Scientist: Let's begin with the starting design, a nanobody of 112 residues, and how it sits on its target, a peptidylprolyl isomerase, an enzyme that helps peptide bonds next to proline switch between cis and trans. Both chains are numbered straight through from the first residue shown.
Target sequence: MFRTSITRIARFNQLTPSISTIRPFSQTVARMTIPSLPGLQVEVTQEGSGVETKRGDTIDVHYTGTLTDGKKFDSSRDRNSPLTFTVGSGQVIKGWDEGLLGMKVGEKRILTIAPALGYGARGVGGVIPPNATLIFDTELVAIK
Starting nanobody: EVQLVESGGGLVQAGGSLRLSCVASGIIFTARITAWYRQPPGNERDWVATISGDDTRYADSVKGRFTVSRDNAKNTLYLQMNSLEPEDTATYYCWDAFQEIWGQGTLVTVSS

Colleague: The nanobody lies over a target loop, Arg122 to Ile128, and reaches the neighbouring strands and the loop from Gly90 to Ile93. Its Tyr37, Trp47 and Thr50 side chains hydrogen-bond to the backbone of target Gly125, and its Arg57 does the same at Gly126. In the third binding loop, binder Trp95 rests against target Arg122 and Val124, Phe98 against Val92, and Glu100 forms a salt bridge with Arg122. Structures and binding outcomes alike are computed, not measured, and may be wrong.

Scientist: The first candidate carries one mutation in the second binding loop, serine 52 to valine. What happens?

Colleague: It is predicted to improve binding, so Val52 joins the parent sequence. Ser52 hydrogen-bonds to target Asp74. Val52 gives that up and lies against Asp74 and Val127 instead. Probably a greasy side chain suits the contact with Val127.

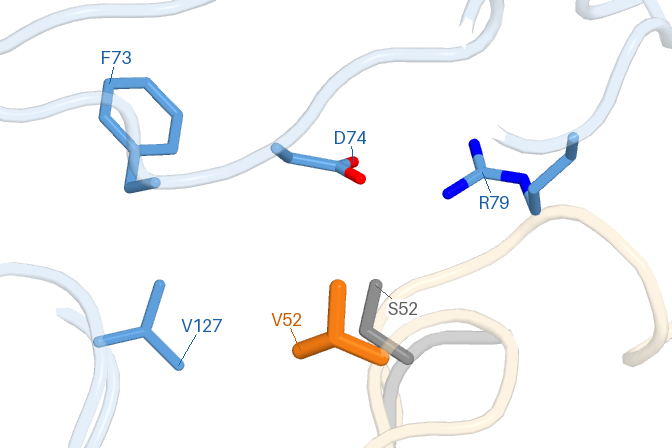
Serine 52 to valine, with the old side chain gray, the new one orange and target residues Phe73, Asp74, Arg79 and Val127 blue. Each close-up shows one of several predicted models, with close polar atoms joined by dashes; the description keeps to bonds found in a majority of the models.

Scientist: Next, threonine 50 to alanine comes with phenylalanine 98 to tyrosine. How does the pair do?

Colleague: It is inferior by the score, and the parent sequence stays. In the parent, Thr50 bonds to the Gly125 backbone and touches Val127, while Phe98 sits against target Leu83 and Val92. The model can't place the variant reliably, so its contacts explain nothing, and the two mutations can't be separated.

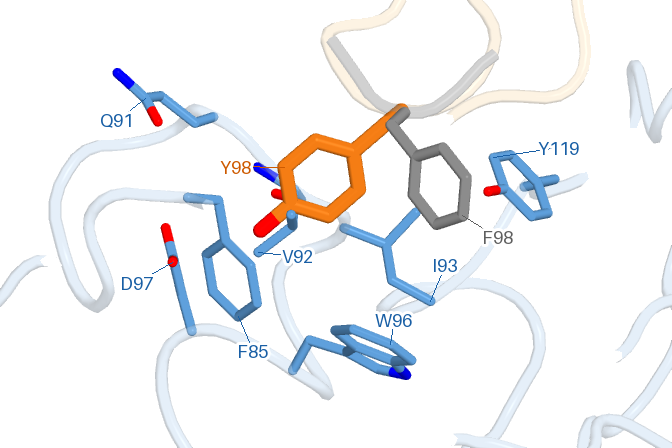
Phenylalanine 98 to tyrosine, the variant laid onto the earlier design's pose, near target residues Phe85, Gln91, Val92, Ile93, Trp96, Asp97 and Tyr119.

Scientist: What about arginine 32 to glycine in the first loop, together with glycine 53 to methionine in the second?

Colleague: Binding is predicted to be impaired, and neither mutation is kept. Arg32 only grazes target Gln91, and Gly32 has no lasting contact. Met53 does lie against target Arg79, which Gly53 hardly reaches. But Tyr37 loses its hydrogen bond to Gly125, and that loss may outweigh the gain.

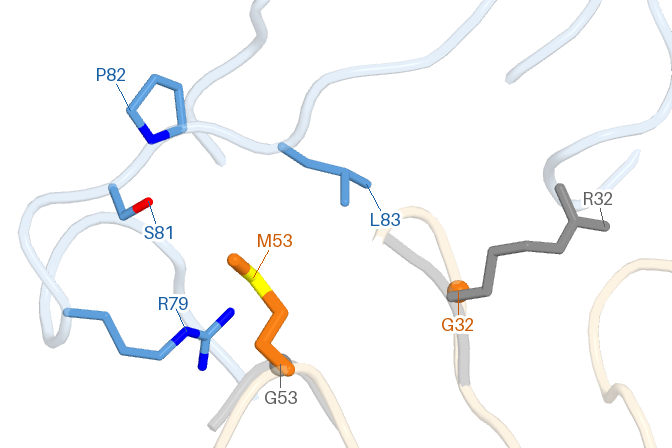
Glycine 53 to methionine and arginine 32 to glycine, the old binder laid onto the new pose, near target residues Arg79, Ser81, Pro82 and Leu83.

Scientist: Now isoleucine 33 to phenylalanine, with phenylalanine 98 to isoleucine.

Colleague: This pair is superior by the score, and both mutations enter the parent sequence. Ile33 touches only target Asp74, whereas Phe33 meets Phe73, Asp74, Tyr119, Val124 and Val127. Ile98 keeps Val92, trading Leu83 for Tyr119. The larger aromatic ring at 33 plausibly helps by covering more greasy surface, though the pair is only tested together.

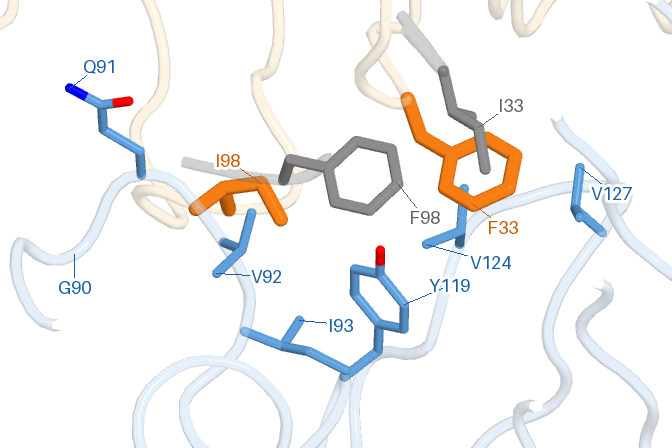
Phenylalanine 98 to isoleucine and isoleucine 33 to phenylalanine, near target residues Gly90, Gln91, Val92, Ile93, Tyr119, Val124 and Val127.

Scientist: Three at once: phenylalanine 33 to threonine, tryptophan 95 to phenylalanine and isoleucine 98 to asparagine?

Colleague: Together they are predicted to be damaging, so the parent sequence is unchanged. Thr33 loses Phe73 and Asp74, though its backbone bonds to Tyr119. Phe95 keeps Arg122 but loses Val124. Asn98 swaps Val92 for Ile93 and bonds to the Gly118 backbone. Smaller or more polar side chains probably fill this greasy surface less well, but no single mutation can be blamed.

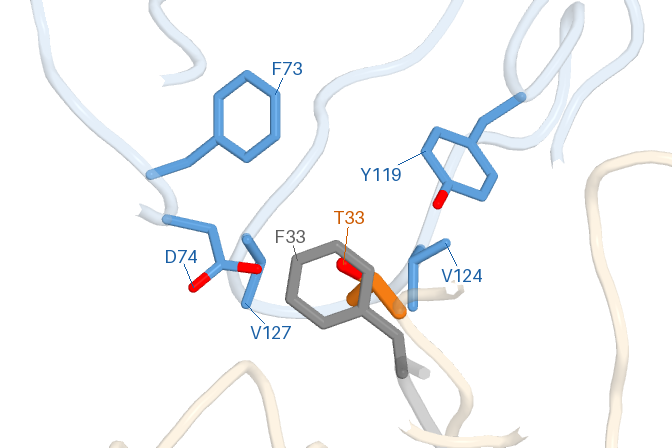
Phenylalanine 33 to threonine, near target residues Phe73, Asp74, Tyr119, Val124 and Val127.

Scientist: How about threonine 50 to isoleucine with isoleucine 98 to valine?

Colleague: Much inferior by the score; both are dropped. Ile50 gains contact with Val124 and Gly125 and keeps Val127, but it can't make Thr50's side-chain hydrogen bond to the Gly125 backbone. Trp47 loses its bond there too. The shorter Val98 no longer reaches Tyr119. The lost polar contacts at Gly125 are a likely cause, not a proven one.

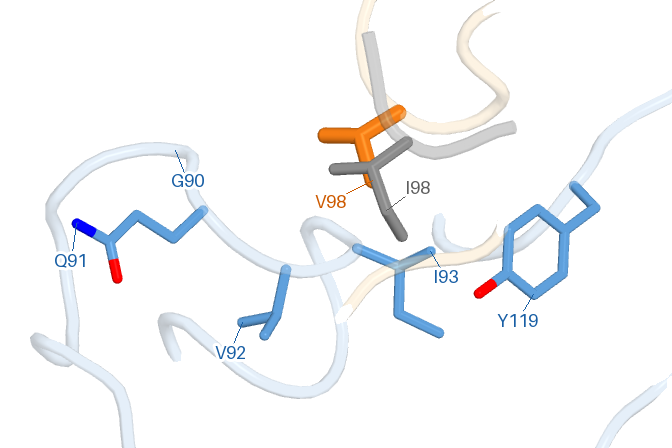
Isoleucine 98 to valine, near target residues Gly90, Gln91, Val92, Ile93 and Tyr119.

Scientist: And arginine 32 to histidine with glycine 53 to arginine? That puts a positive charge near target Arg79.

Colleague: Even so, the pair is predicted to be advantageous, and both mutations are carried forward. His32 hydrogen-bonds to the Gln91 backbone. Arg53 does sit near the like charge of Arg79, but it also rests against Arg79 and Leu83 and hydrogen-bonds to Ser81. Binder Asp55 now forms a salt bridge with Arg79. These new polar contacts may outweigh the repulsion.

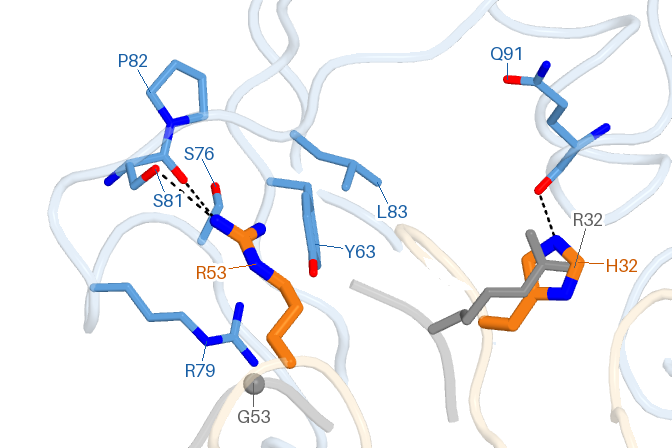
Glycine 53 to arginine and arginine 32 to histidine, near target residues Tyr63, Ser76, Arg79, Ser81, Pro82, Leu83 and Gln91.

Scientist: Then phenylalanine 33 to valine, isoleucine 98 to leucine and glutamine 99 to asparagine.

Colleague: Binding is predicted to be strongly impaired, and the parent sequence stands. Val33 keeps only Val124 of Phe33's contacts. Leu98 holds Val92 and Ile93 and adds Gln91, while Asn99 loses Gln99's bond to the Gly90 backbone. The smaller side chain at 33 probably leaves greasy surface uncovered, but the three mutations aren't separated.

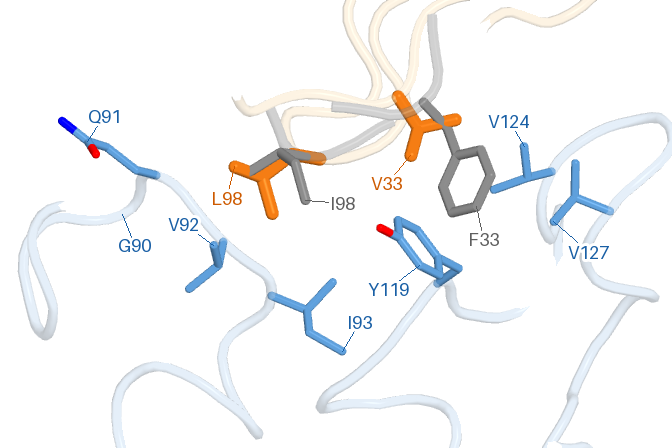
Isoleucine 98 to leucine and phenylalanine 33 to valine, near target residues Gly90, Gln91, Val92, Ile93, Tyr119, Val124 and Val127.

Scientist: What do isoleucine 28 to phenylalanine, arginine 53 to aspartate and glutamate 100 to proline do together?

Colleague: They are superior by the score, and all three join the parent sequence. Phe28 now lies against target Thr58, Thr84 and Phe85, where Ile28 had no steady contact. Asp53 gives up Ser81 and Leu83 but forms a salt bridge with Arg79, despite sitting near the like charge of Asp74. Pro100 touches Ile93. Opposite charges at Arg79 probably help, but the whole pose shifts, so credit can't be divided.

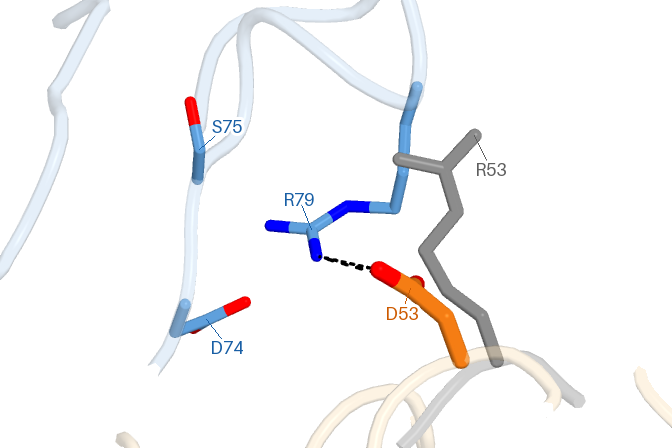
Arginine 53 to aspartate, the old binder laid onto the new pose, near target residues Asp74, Ser75 and Arg79.

Scientist: A single mutation now: arginine 57 to tyrosine.

Colleague: It is predicted to be tolerated, with binding about the same, and the parent sequence keeps Arg57. Arg57 bonds to the Gly126 backbone but sits near the like charge of target Lys71. Tyr57 loses the bond, still covers Gly126 and adds Val127. The losses and gains seem to cancel.

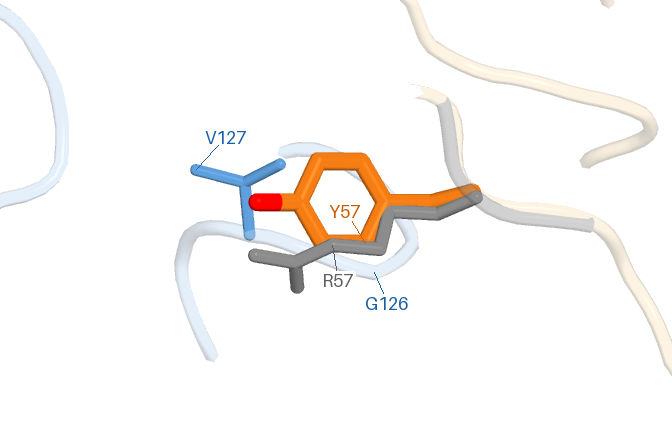
Arginine 57 to tyrosine, near target residues Gly126 and Val127.

Scientist: And phenylalanine 28 to alanine with arginine 57 to phenylalanine?

Colleague: That is predicted to impair binding, and neither is kept. Ala28 loses Thr58, Thr84 and Phe85 altogether. Phe57 touches Gly126 and Val127, just as the tolerated Tyr57 does. Suspicion therefore falls on the small side chain at 28, though it isn't tested alone.

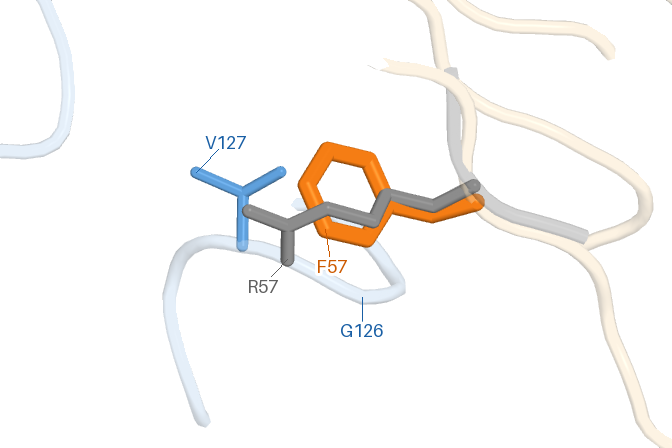
Arginine 57 to phenylalanine, near target residues Gly126 and Val127.

Scientist: Histidine 32 to asparagine, plus aspartate 55 to arginine?

Colleague: No real change by the score, so the parent sequence remains. Asn32 stays against target Arg79, as His32 does. Asp55 has no steady contact in the current pose, while Arg55 hydrogen-bonds to the Phe73 backbone. That gain may offset the bond Arg57 loses at Gly126 and the contact Phe28 loses at Phe85.

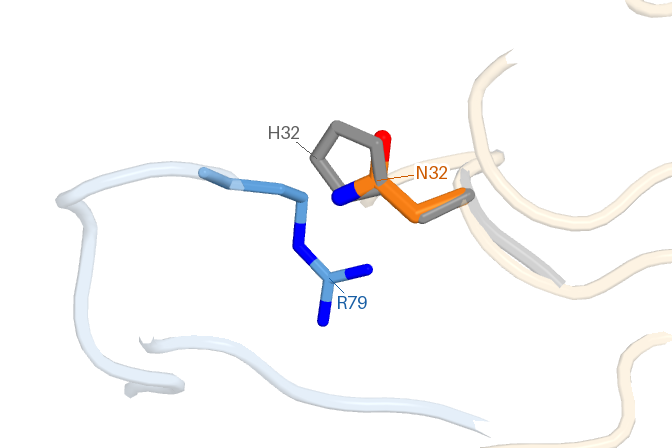
Histidine 32 to asparagine, near target residue Arg79.

Scientist: Glutamine 99 to histidine, on its own?

Colleague: Also tolerated, by prediction, with no gain to carry forward. His99 keeps the side-chain hydrogen bond to the Gln91 backbone, which probably explains the near-even result. Phe28 loses Phe85 and Pro100 loses Ile93, apparently at little cost.

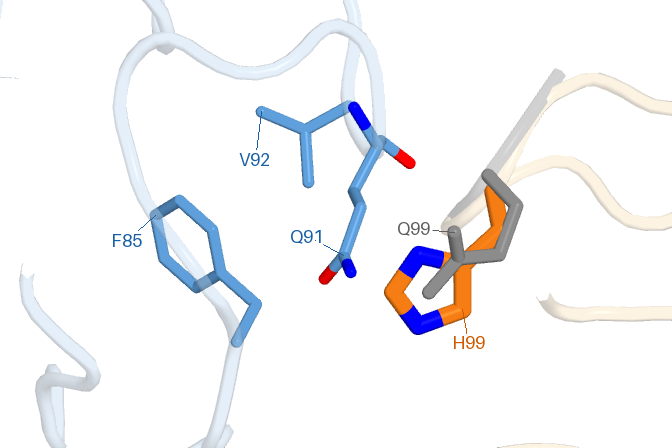
Glutamine 99 to histidine, near target residues Phe85, Gln91 and Val92.

Scientist: Does aspartate 55 to arginine behave differently alone?

Colleague: No, binding is again predicted to be about the same, and Asp55 stays. Arg55 makes the same bond to the Phe73 backbone. One extra polar contact apparently adds little here.

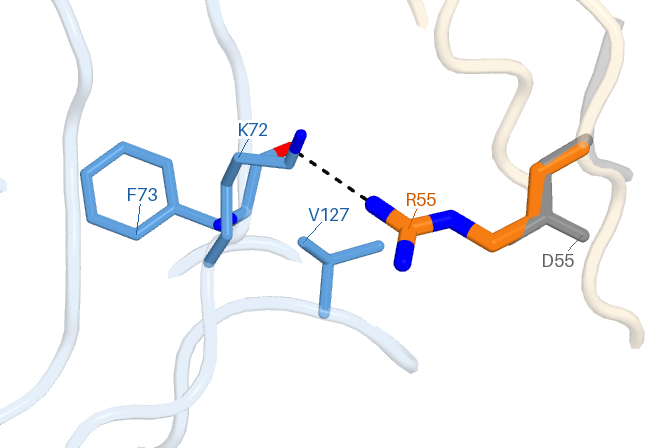
Aspartate 55 to arginine, near target residues Lys72, Phe73 and Val127.

Scientist: Threonine 50 to histidine with tryptophan 95 to leucine?

Colleague: The pair is predicted to be severely damaging, and the parent sequence is kept. Thr50 holds the Gly125 backbone and Val127, and Trp95 covers Tyr119 and Val124. The variant has no trustworthy modelled position, so the contacts can't say which replacement does the harm.

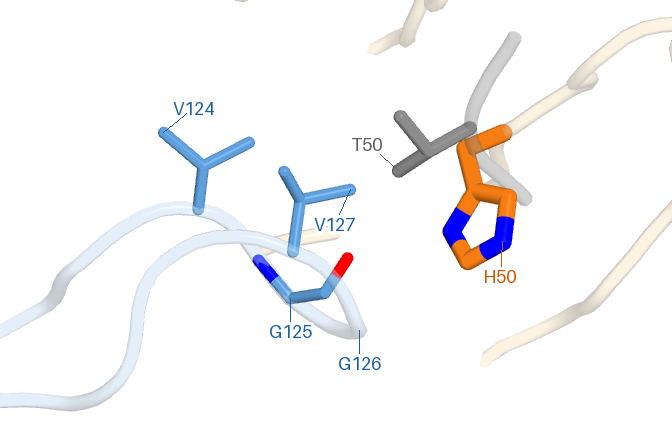
Threonine 50 to histidine, near target residues Val124, Gly125, Gly126 and Val127.

Scientist: Phenylalanine 33 to tryptophan, arginine 57 to proline and glutamine 99 to arginine?

Colleague: Far inferior by the score; none is retained. Trp33 keeps all of Phe33's contacts and adds Tyr119 and a hydrogen bond to Asp74. Elsewhere, Pro57 can't make Arg57's side-chain bond to Gly126, and Arg99 loses Gln91 and merely skims Gly90. Those losses may matter more than the gains at 33, but the mutations aren't separated.

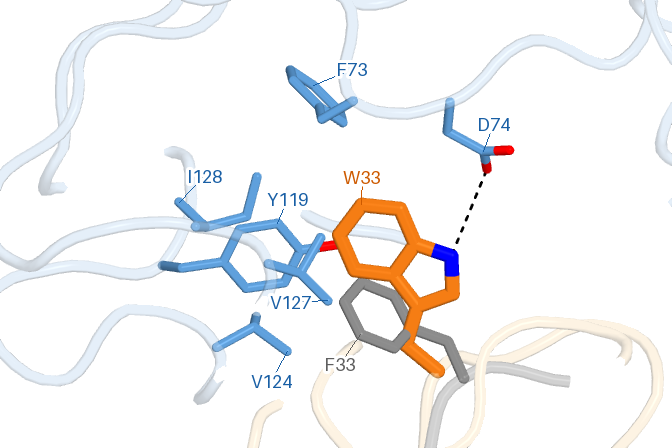
Phenylalanine 33 to tryptophan, the old binder laid onto the new pose, near target residues Phe73, Asp74, Tyr119, Val124, Val127 and Ile128.

Scientist: Now phenylalanine 28 to glutamate with phenylalanine 33 to aspartate.

Colleague: Binding is predicted to be greatly impaired, and the parent sequence holds. Phe28 and Phe33 both cover largely greasy surface, and Asp33 would also come near target Asp74. Acidic side chains probably suit neither place, but the variant's pose is too uncertain to show what fails.

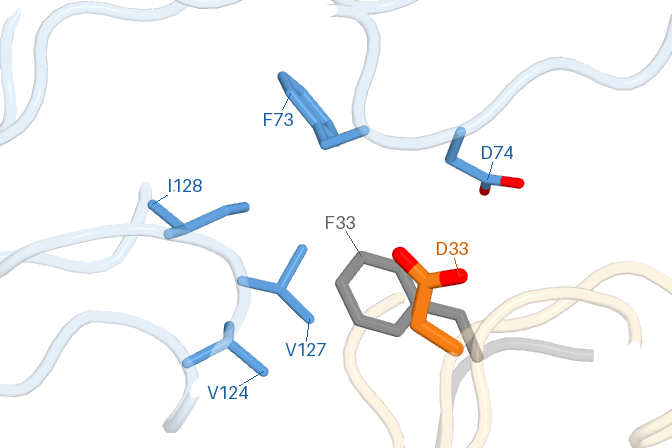
Phenylalanine 33 to aspartate, the variant laid onto the earlier design's pose, near target residues Phe73, Asp74, Val124, Val127 and Ile128.

Scientist: And histidine 32 to tyrosine with phenylalanine 33 to proline?

Colleague: Strongly damaging, by prediction, so both are rejected. Pro33 loses every steady contact Phe33 makes, and Tyr32 swaps Arg79 for a faint touch on Thr84. Phe28 also comes away from Thr58, Thr84 and Phe85. Losing the aromatic ring at 33 is a likely cause, though the mutations come as a pair.

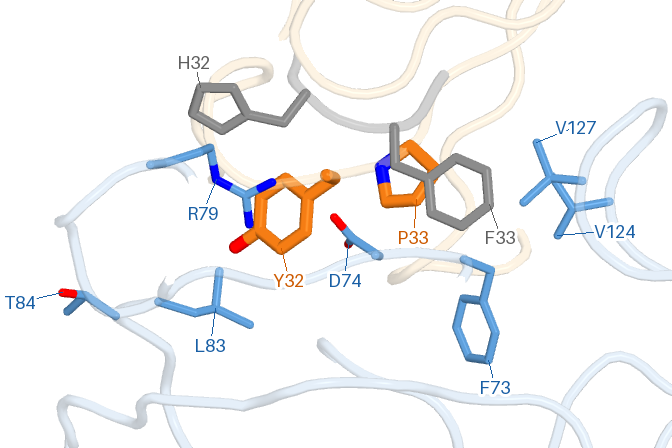
Phenylalanine 33 to proline and histidine 32 to tyrosine, near target residues Phe73, Asp74, Arg79, Leu83, Thr84, Val124 and Val127.

Scientist: So which sequence stands as the best overall?

Colleague: The parent sequence built by the ninth candidate, with Phe28, His32, Phe33, Val52, Asp53, Ile98 and Pro100. It is predicted to bind far better than the starting design.
Best design: EVQLVESGGGLVQAGGSLRLSCVASGIFFTAHFTAWYRQPPGNERDWVATIVDDDTRYADSVKGRFTVSRDNAKNTLYLQMNSLEPEDTATYYCWDAIQPIWGQGTLVTVSS

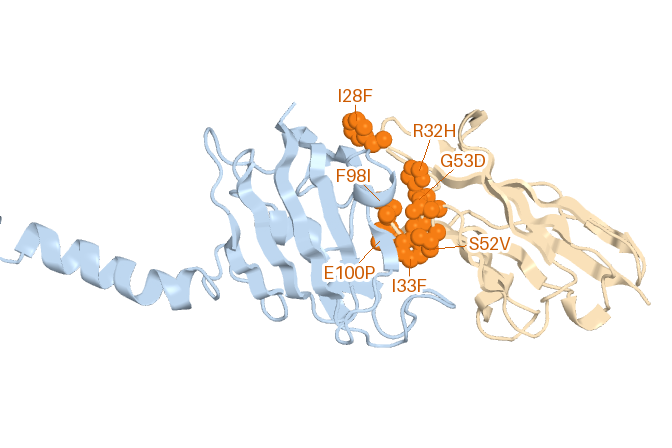
The whole complex, target pale blue and binder pale orange, with the side chains that differ from the start as orange spheres.

Scientist: What does this target want from a binder, then?

Colleague: The predictions favor a large aromatic at 33, over Phe73, Val124 and Val127. Phenylalanine is the best found; threonine, valine, aspartate and proline all appear in losing combinations, and so does tryptophan, despite its added contacts. Phenylalanine also looks good at 28, where alanine and glutamate sit in losing pairs.

At 50, keep threonine, which bonds to the Gly125 backbone; alanine, isoleucine and histidine all come in losing pairs. Keep tryptophan at 95, since phenylalanine and leucine appear only in losing sets. Valine at 52 has the clearest support, because it improves the score alone. At 98, isoleucine is favored, while tyrosine, asparagine, valine and leucine occur only in losing company.

Near Arg79, an acidic residue at 53 makes sense, though arginine there also features in a winning pair. Positions 55, 57 and 99 have some freedom: arginine 55, tyrosine 57 and histidine 99 are each tolerated alone. Avoid trimming or charging the greasy centre, and avoid giving up the hydrogen bonds to the Gly125 backbone. Most of these lessons rest on mutations made together, so they are leads to test one at a time.